# Reading a nanobody interface: a Pseudonocardia ABM domain-containing protein

The starting design is a nanobody, a single-domain antibody of 124 residues. Its target is an ABM domain-containing protein from Pseudonocardia, and the sequence shown may be only one domain of it. Residues are numbered sequentially along each chain as shown, not by an antibody scheme.

Target sequence: MTTARKPDHSGKLVIAGPVHIDPRQRRAFVDAHKDLITAARAFRGCLDIAVTPDLVDPARVYLFELWESDERLQAWRAMAPVPVDVPPVVRDEVQLHRISASGSPF

Starting design: QVQLQESGGGLVQAGGSLRLSCTVSGRILDGDVGGWFRQAAGKGREFVAAMKAKRGKTYHTDSVKGRFTISKDSAKNTMYLQMNSLKPEDTAVYYCAHTAYPYYYFLRSSYDNWGQGTQVTVSS

Co-folded model of the target and the binder:
């Protein structure tokens, strides 16, 4: 009688991962993203965006973007403001992930 | 698809100059970004310079500002890196790259297409 709940199949995308910066320049790196984050959060199809310093490793910043679809991400790429005066990145482990399903975590 | 080929690497004495070329083929959109990265032995690939395809806005990492200049010749579909006042620490394999992801121009992970690399060696 009860139908099993199927996971949602999604065209959503995650762009996520850490970058590493000289710890003395980490705040400047994060601050350089203010205009980008502000514009992205107002853009239809951006579901979330963050550029977040790591609590434990002072060199580490985590980048996160969640997009409704490839089409919305491509439209955003055409107009996104570009961060300026960005400190050098020592290591970059950011990846794109295509979401196969979304649902309640618990 | 976008295809890239570097040329112009070689051996040069400290204080000298080289111009690297990157021939670009395939469809290039106005918002796309071309870039140069380099990889010294035993190190990761690091950002050197980038420019937007349409408006010519350029970005350079601090260690090369005033010495390296990225440019393009749209008629030849070629991007250049003019390297002046070369130092031994500039020794690396230099890669050109392309992306439609313009705001993270400084991240190697933003770039979808890469050349095979050209060696630059700066002797004292």
């Amino acid at each position: 009688m009860t139908t099993a709940r199927k996971p949602d199949h999604s065209g959503k995308l995650v762009i996520a991962g850490p970058v590493h910066i000289d710890p003395r320049q980490r705040r400047a790196f994060v601050d350089a993203h203010k205009d980008l984050i502000t514009a992205a959060r107002a853009f239809r199809g951006c579901l979330d965006i963050a550029v977040t310093p790591d609590l434990v490793d002072p060199a580490r910043v985590y980048l996160f973007e969640l997009w409704e679809s490839d089409e919305r991400l491509q439209a955003w790429r055409a107009m996104a403001p570009v961060p300026v005066d960005v400190p050098p990145v020592v290591r970059d482990e950011v990846q794109l992930h295509r979401i196969s399903a979304s649902g309640s975590p618990f | 698809q976008v295809q890239l080929q570097e040329s112009g690497g070689g051996l040069v004495q400290a204080g000298g100059s080289l111009r690297l070329s990157c021939t670009v083929s395939g469809r290039i959109l106005d918002g796309d970004v071309g870039g140069w990265f380099r990889q010294a032995a035993g190190k990761g690939r690091e950002f050197v310079a980038a420019m937007k395809a349409k408006r010519g806005k350029t970005y350079h990492t601090d260690s090369v500002k005033g010495r390296f200049t990225i440019s393009k010749d749209s008629a030849k579909n070629t991007m250049y890196l003019q390297m002046n006042s070369l130092k031994p620490e500039d020794t690396a394999v230099y890669y050109c790259a392309h992306t439609a992801y313009p705001y993270y121009y400084f991240l190697r992970s933003s770039y979808d297409n890469w050349g095979q690399g050209t060696q630059v060696t700066v002797s004292s």

The nanobody sits on the target mostly through CDR3, its longest loop. Near the start of that loop, the binder's Y101 and P102 rest against the target's R77. Y103 lies among L36, E65, W76, A80 and V82, with hydrogen bonds to E65 and W76, while Y104 reaches H33, L36 and L63. Y105 touches V82 and hydrogen-bonds to the backbone of P83. F106 meets F29, V86 and V89, and L107 meets V19, V89 and D92. R108 and S109 close the loop with hydrogen bonds to D92. Outside CDR3, Y59 in CDR2 leans on V82.

Each round changes one or two binder residues in the baseline, the best design so far. A variant that ranks above the baseline replaces it; otherwise the baseline stays. Structures and verdicts alike are computed: each verdict condenses how a structure prediction model sees the interface, and none is a laboratory result.

## K52R

Would you expect K52R, a mutation in CDR2, to help this binder engage the target?

Yes, it is predicted to help, and R52 is carried forward. The original K52 has no lasting contact with the target. The arginine that replaces it keeps the positive charge and just reaches the target's A78 and V82. A longer side chain with a little more reach may account for the gain, but the new contact is faint, so the explanation is tentative.

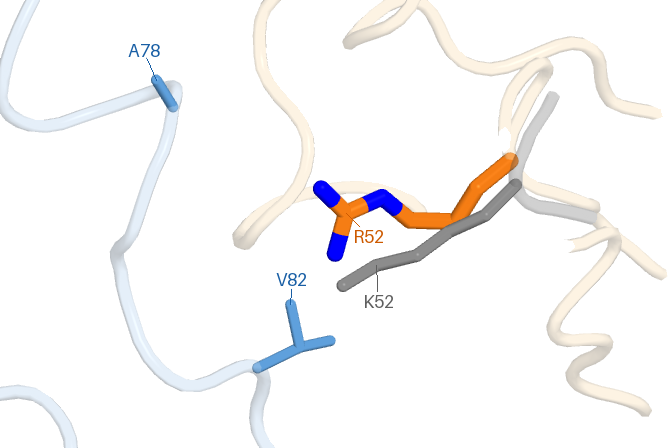
K52R with the old side chain in gray, the new one in orange and the target's A78 and V82 in blue. In every panel, a dashed line is a polar contact in that particular model; only those that persist from model to model count as bonds in the text.

## A100E + Y103V

Could I trouble you to assess whether A100E + Y103V, both in CDR3, turns this binder into a better or a worse binder?

A better binder, by the model's prediction, and both mutations join the baseline. That may surprise you. Y103 gives up its hydrogen bonds to the target's E65 and W76, and V103 keeps only L36 of the five residues the tyrosine touched. E100 brushes R77 just as A100 did. Elsewhere, the binder's Y104 now also rests against E65. The contacts don't account for the gain, and the pair can't be split to show which mutation matters.

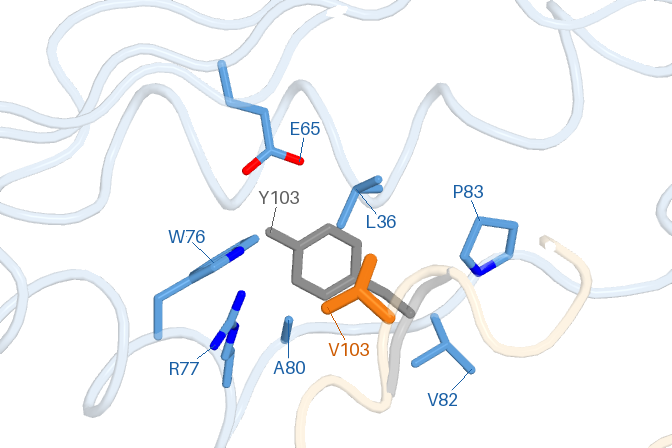
Y103V beside the target's L36, E65, W76, R77, A80, V82 and P83.

## Y59L

Would Y59L, in CDR2, leave the binder binding the target any differently from the baseline?

Yes, more weakly, according to the prediction, so Y59 stays. The tyrosine leans on the target's V82. Leucine is also hydrophobic, yet L59 makes only slight contact with V82 and V84. The likely reason is size: leucine lacks the broad aromatic ring that covers this patch. Since this is the round's only mutation, the loss belongs to it.

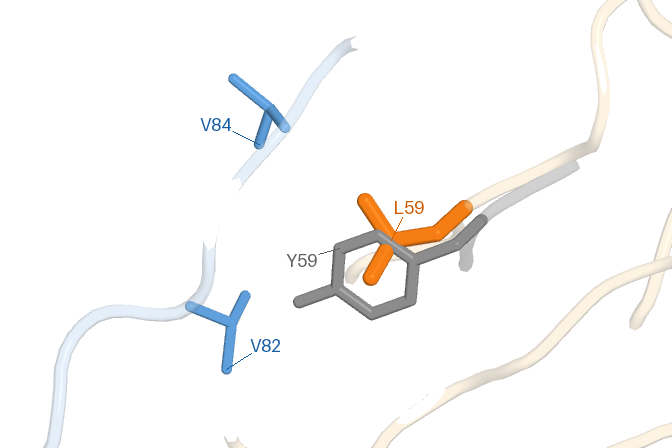
Y59L beside the target's V82 and V84.

## L107D

Is the L107D variant, changed near the end of CDR3, a stronger or weaker binder than the baseline?

Weaker, and by a wide margin in the prediction; L107 is kept. In the baseline, this leucine nestles against the target's V19, V89 and D92. With aspartate there, the model can no longer place the residue with confidence. The probable cause is charge: aspartate is negative, so it suits neither the two valines nor the equally negative D92. Nothing else changes here, so the cost is L107D's own.

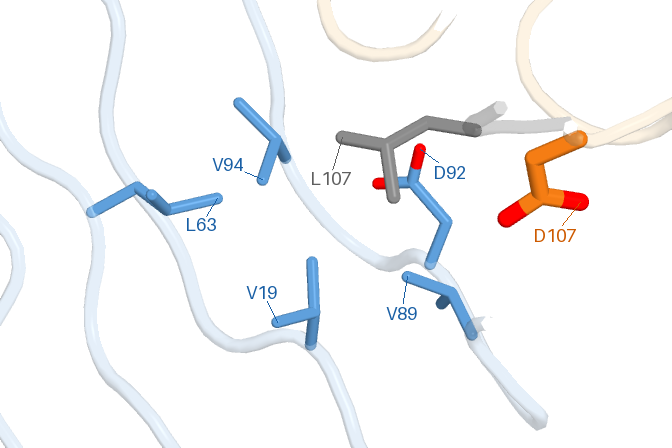
L107D beside the target's V19, L63, V89, D92 and V94.

## Y101D + Y104N

Tell me whether Y101D + Y104N, two mutations in CDR3, affects how the binder binds the target.

It seems to: binding is predicted to weaken greatly, and the baseline stands. One contact looks like a gain, since D101 forms a salt bridge with the target's R77, which Y101 had only rested against. At the other position, Y104 touches L36, L63 and E65 and hydrogen-bonds to E65; N104 keeps the hydrogen bond but loses its hold on the two leucines. The binder's F106 also lets go of P83. Asparagine is small and polar, a plausible reason for the lost hydrophobic contact, though the two mutations can't be judged separately.

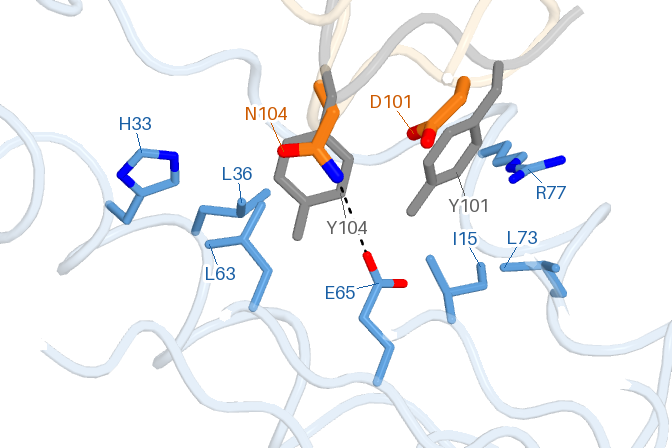
Y101D and Y104N beside the target's I15, H33, L36, L63, E65, L73 and R77.

## R108N + S109R

Would you expect R108N + S109R, at the far end of CDR3, to help this binder engage the target?

No, it is predicted to hinder engagement severely, and neither mutation is kept. In the baseline, the backbones of R108 and S109 both hydrogen-bond to the target's D92, and the side chain of S109 bonds to D92 and to the backbone of V94. R109 offers a salt bridge with D92 and a new contact with E93, and it keeps the bond to V94's backbone. Both backbone bonds to D92 vanish, however, and the binder's Y104 loses L36. One new charge pair apparently doesn't repay that network, though which mutation does the damage is unresolved.

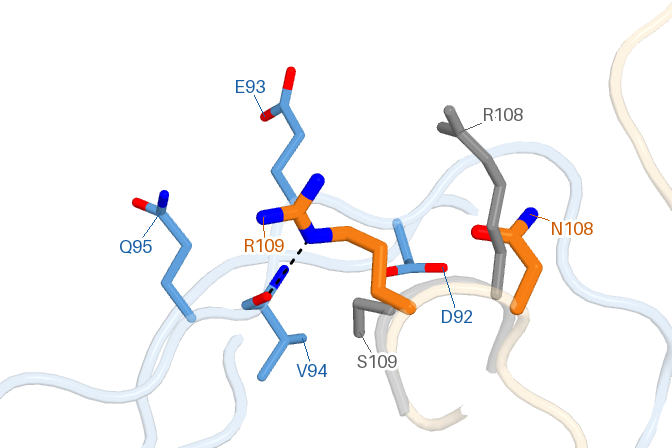
R108N and S109R beside the target's D92, E93, V94 and Q95.

## Y104V + L107I

Could I trouble you to assess whether Y104V + L107I, two hydrophobic replacements in CDR3, turns this binder into a better or a worse binder?

A much worse binder, as predicted, so Y104 and L107 remain. Y104 had touched the target's L36, L63 and E65 and hydrogen-bonded to E65; L107 had met V19, V89 and D92. The model settles on no trustworthy position for either replacement. Valine can't make a side-chain hydrogen bond, which may be part of the trouble at 104. Isoleucine is as hydrophobic as leucine but shaped differently, and its share of the loss can't be told.

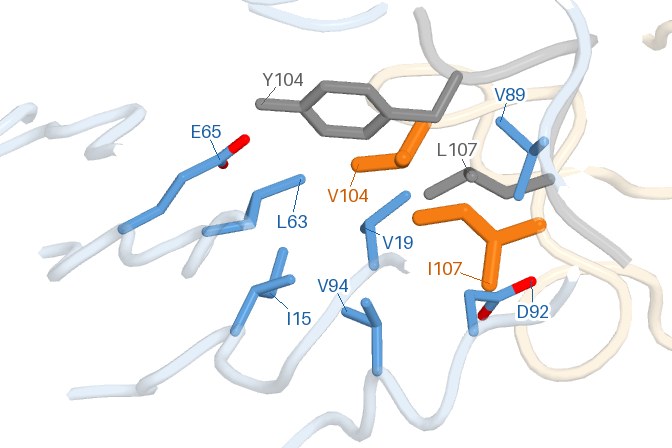
Y104V and L107I, laid onto the earlier design's pose, beside the target's I15, V19, L63, E65, V89, D92 and V94.

## P102G + Y104L

Would P102G + Y104L, both in CDR3, leave the binder binding the target any differently from the baseline?

Yes, more weakly in the prediction, and the baseline is unchanged. P102 rests against the target's R77, whereas G102 has only a glancing contact with V82. L104 abandons L36, L63 and E65, including the hydrogen bond, and touches P83 instead. The binder's R108 picks up contact with D92, without rescuing the design. Leucine is hydrophobic but can't replace the tyrosine's hydrogen bond, a likely part of the loss; glycine's share stays unknown.

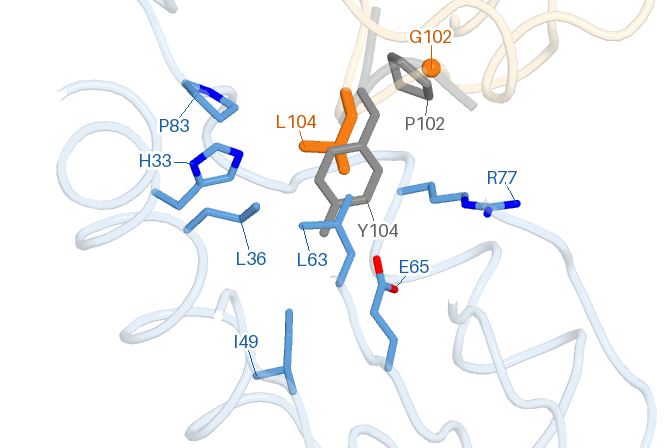
P102G and Y104L beside the target's H33, L36, I49, L63, E65, R77 and P83.

## Y105V + F106Y

Is the Y105V + F106Y variant, changed at neighboring CDR3 positions, a stronger or weaker binder than the baseline?

Weaker, the model predicts, so Y105 and F106 stay. Y105 touches the target's V82 and P83 and hydrogen-bonds to P83's backbone; V105 holds on to V82 alone. Y106 still meets F29, P83 and V86 and adds a hydrogen bond to H33, but gives up V89. Valine has no side-chain group to make the lost hydrogen bond, which plausibly contributes. The round doesn't say whether F106Y helps or harms.

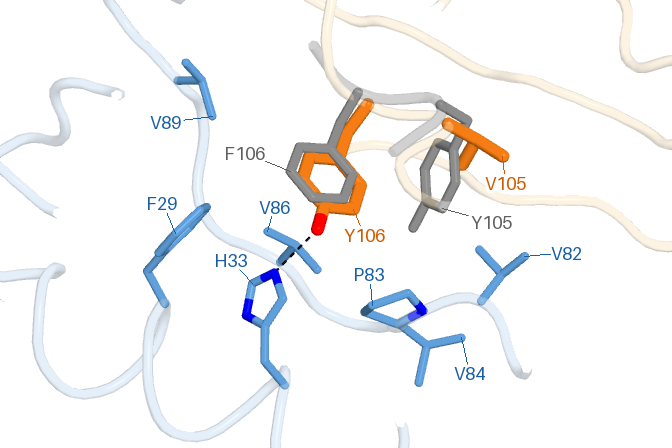
Y105V and F106Y beside the target's F29, H33, P83, V82, V84, V86 and V89.

## R52M + Y104A

Tell me whether R52M + Y104A, one mutation in CDR2 and one in CDR3, affects how the binder binds the target.

It seems to: predicted binding weakens greatly, and both mutations are dropped. R52 had only a light touch on the target's R77 and A78, while Y104 was well engaged with L36, L63 and E65. Neither M52 nor A104 is placed with confidence. Alanine is far too small to fill a tyrosine's place and can't make its hydrogen bond to E65, so Y104A is the natural suspect, though R52M isn't cleared.

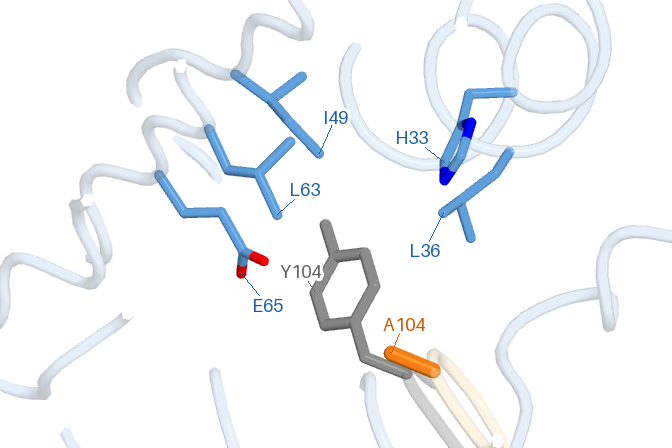
Y104A beside the target's H33, L36, I49, L63 and E65.

## Y101L + Y105F

Would you expect Y101L + Y105F, two CDR3 mutations that each remove a hydroxyl group, to help this binder engage the target?

No, it is expected to hinder engagement badly, and the tyrosines stay. Y101 had rested against the target's R77, and Y105 had touched V82 and P83 while hydrogen-bonding to P83's backbone. The model offers no dependable placement for L101 or F105. Phenylalanine keeps the aromatic ring but can't make that side-chain hydrogen bond, which hints that the ring alone may not be enough. The leucine at 101 could equally be at fault.

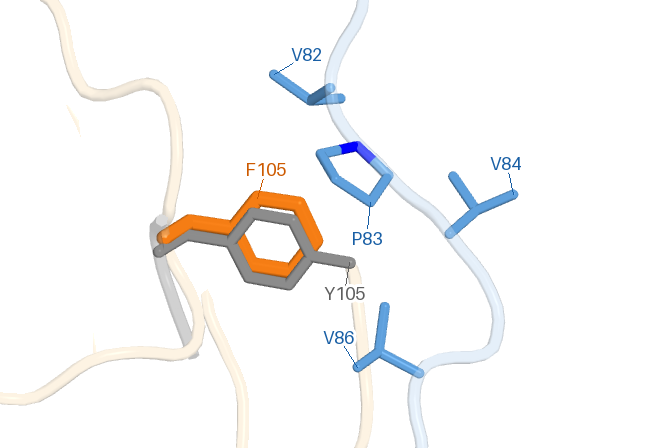
Y105F beside the target's V82, P83, V84 and V86.

## V103L + L107M

Could I trouble you to assess whether V103L + L107M, which swaps hydrophobic residues for hydrophobic residues in CDR3, turns this binder into a better or a worse binder?

A far worse binder, on the model's prediction, and V103 and L107 are retained. V103 had touched the target's L36, and L107 had met V19, V89 and D92. Neither new side chain receives a reliable position. Both replacements are hydrophobic, so lost greasiness is not the explanation; a poor fit of size or shape is possible. The pair leaves open which position is the less tolerant.

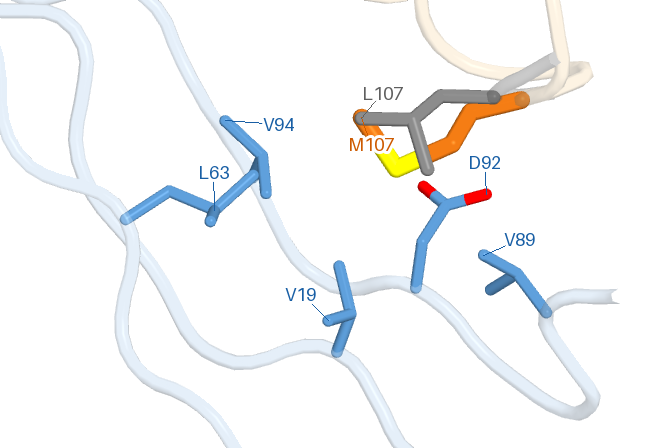
L107M beside the target's V19, L63, V89, D92 and V94.

## Y101R + Y105V

Would Y101R + Y105V, both in CDR3, leave the binder binding the target any differently from the baseline?

Yes, much more weakly in the prediction; the baseline holds. R101 keeps the contact with the target's R77 and adds A78, so that position gains touch. V105 still meets V82 but loses P83, along with the hydrogen bond to its backbone. That missing bond is a reasonable part of the explanation. Two positive charges side by side at R101 and R77 may not help either, but the acidic D101 also appeared in a losing pair, so charge alone doesn't settle position 101.

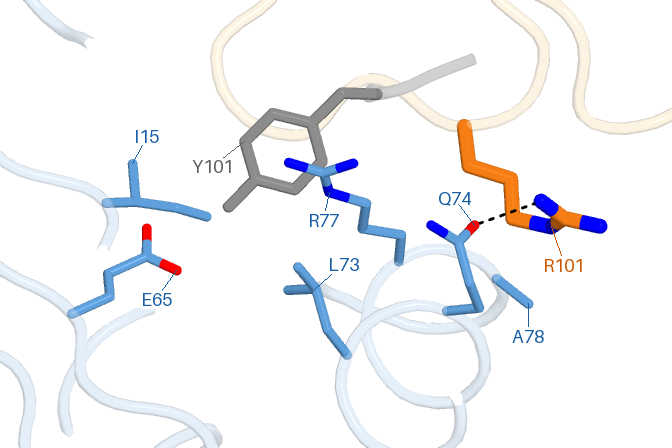
Y101R beside the target's I15, E65, L73, Q74, R77 and A78.

## R52T + Y101N

Is the R52T + Y101N variant, with a shorter side chain in CDR2 and another in CDR3, a stronger or weaker binder than the baseline?

Stronger, by prediction, so T52 and N101 enter the baseline. The contacts hardly explain it. R52 had only skimmed the target's R77 and A78, and T52 has no lasting contact at all. N101 still rests against R77, as Y101 did. What can be said is that a small, polar, uncharged residue at 101 is compatible with a better prediction, and that the faint contacts at 52 are dispensable in this setting. The credit can't be divided.

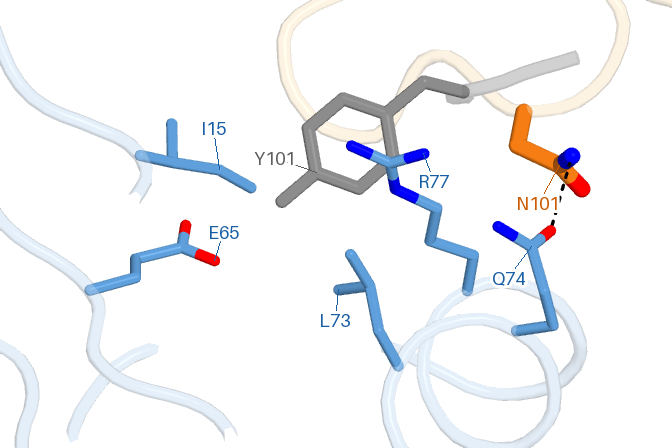
Y101N beside the target's I15, E65, L73, Q74 and R77.

## Y59D + N101M

Tell me whether Y59D + N101M, one mutation in CDR2 and one in CDR3, affects how the binder binds the target.

It seems to: the model predicts much weaker binding, and both are rejected. Y59 now leans on the target's V82 and V84. D59 gives up both and hydrogen-bonds to the backbone of D85, which places its negative charge near D85's own. M101 keeps R77 and adds A78. The exchange of a ring on two valines for an unfavorable pair of like charges probably hurts, though N101M may contribute too.

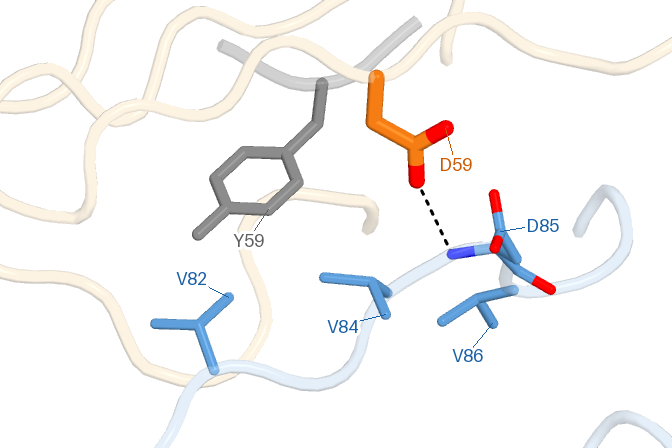
Y59D beside the target's V82, V84, D85 and V86.

## R55E + Y105K

Would you expect R55E + Y105K, which reverses a charge in CDR2 and adds one in CDR3, to help this binder engage the target?

No, it is predicted to hinder engagement greatly, and the baseline stays. R55 had only grazed the target's A80 and V82. Y105 was doing more, touching V82 and P83 and hydrogen-bonding to P83's backbone. Neither E55 nor K105 is positioned confidently. Lysine lacks an aromatic ring and brings a charge to a hydrophobic patch, a likely handicap, but R55E is an untested partner in the loss.

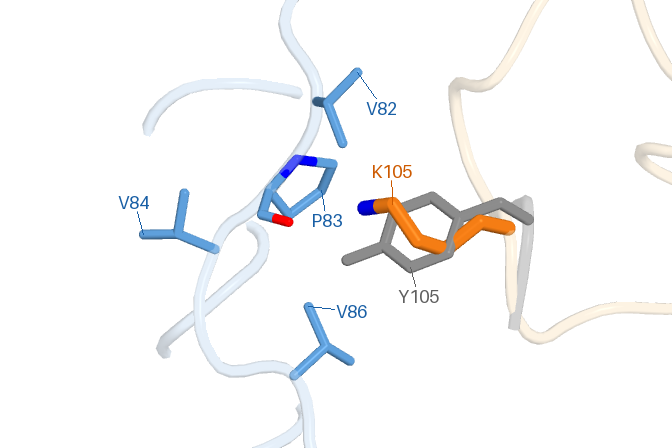
Y105K beside the target's V82, P83, V84 and V86.

## N101E + Y104K

Could I trouble you to assess whether N101E + Y104K, which puts two opposite charges into CDR3, turns this binder into a better or a worse binder?

A far worse binder, the prediction says, and N101 and Y104 remain. On paper, each charge has a partner: E101 could face the target's R77, and K104 could face E65. The model gives neither a believable position. Y104 had also touched L36 and L63, and a charged lysine is a poor match for two leucines. That probably matters, although the effect of N101E is not separable.

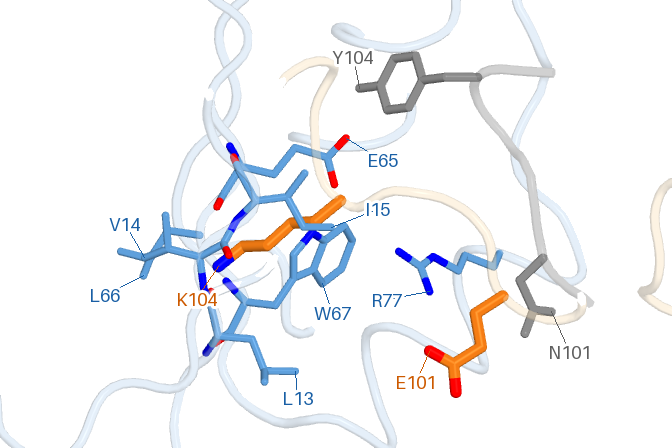
N101E and Y104K, laid onto the earlier design's pose, beside the target's L13, V14, I15, E65, L66, W67 and R77.

## Y105I

Would Y105I, a lone mutation in CDR3, leave the binder binding the target any differently from the baseline?

Yes, far more weakly in the prediction, so Y105 is kept. I105 still touches the target's V82, and the binder's V103 gains A80. What disappears is the contact with P83 and the hydrogen bond to its backbone. Isoleucine is hydrophobic but has neither a ring nor a group to make that bond, the likeliest reason for the drop. With no partner mutation, this loss is clearly Y105I's.

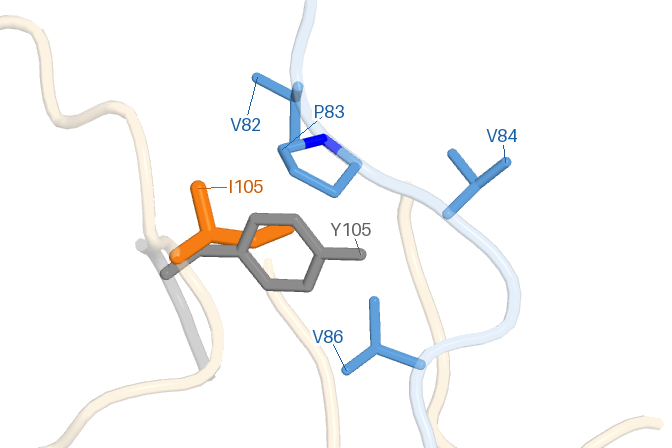
Y105I beside the target's V82, P83, V84 and V86.

## F106K + R108K

Is the F106K + R108K variant, with two lysines in CDR3, a stronger or weaker binder than the baseline?

Weaker by far, as modelled, and neither lysine is adopted. F106 had sat against the target's F29, P83 and V86, and the backbone of R108 had hydrogen-bonded to D92. Both lysines lack a dependable placement. A charged side chain suits a pocket of hydrophobic residues badly, so F106K probably costs something. R108K preserves the positive charge, and its part remains unclear.

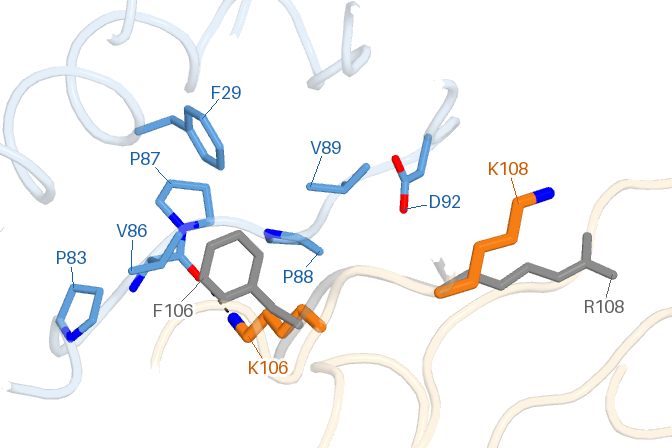
F106K and R108K beside the target's F29, P83, V86, P87, P88, V89 and D92.

## The best design

The best design is the baseline from the R52T + Y101N round. It differs from the start by K52T, A100E, Y101N and Y103V, and is predicted to be a far better binder, with a confidently modelled interface.

Final design: QVQLQESGGGLVQAGGSLRLSCTVSGRILDGDVGGWFRQAAGKGREFVAAMTAKRGKTYHTDSVKGRFTISKDSAKNTMYLQMNSLKPEDTAVYYCAHTENPVYYFLRSSYDNWGQGTQVTVSS

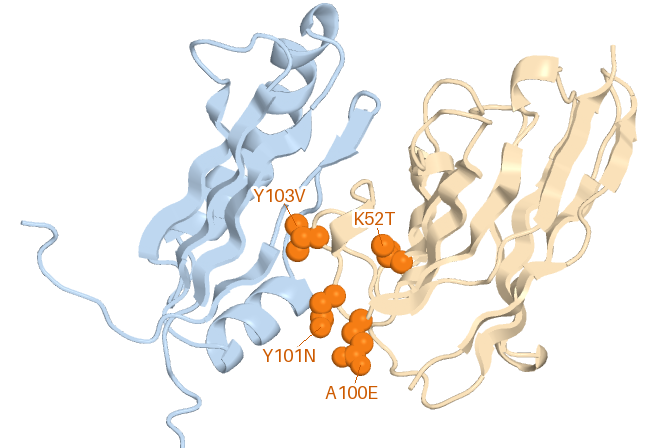
The whole final complex, target in pale blue and binder in pale orange, with the side chains that differ from the start as orange spheres.

## What this target wants from a binder

The predictions favor a CDR3 that presents hydrophobic and aromatic side chains to the target's hydrophobic surface, with a few well-placed hydrogen bonds.

The clearest lessons come from mutations tried alone. Position 105 wants tyrosine, which covers V82 and P83 and bonds to P83's backbone; isoleucine alone costs a great deal, and valine, phenylalanine and lysine all lose in pairs. Position 107 wants leucine against V19 and V89. Aspartate alone is very costly there, and even isoleucine and methionine appear only in losing pairs. Position 59 wants tyrosine on V82 and V84, since leucine alone is worse.

Other lessons are probable rather than proven. Tyrosine at 104 combines contact with L36 and L63 and a hydrogen bond to E65. Asparagine, valine, leucine, alanine and lysine all lose there, but always beside another mutation. Phenylalanine at 106 suits F29, P83 and V86, and R108 and S109 serve D92; these too were tested only in pairs.

Some positions have room to change. Valine at 103 and asparagine at 101 both arrive in winning pairs, while leucine at 103 and aspartate, leucine, arginine, methionine and glutamate at 101 sit in losing ones. Position 52 accepts arginine alone, and then threonine in a pair.

What the predictions advise against is charge facing the hydrophobic patch, most clearly at 107, and trading the tyrosines at 59, 104 and 105 for smaller or ringless side chains. They also caution against chasing a single new salt bridge: those gained by D101 with R77 and by R109 with D92 both came in variants that fared far worse overall.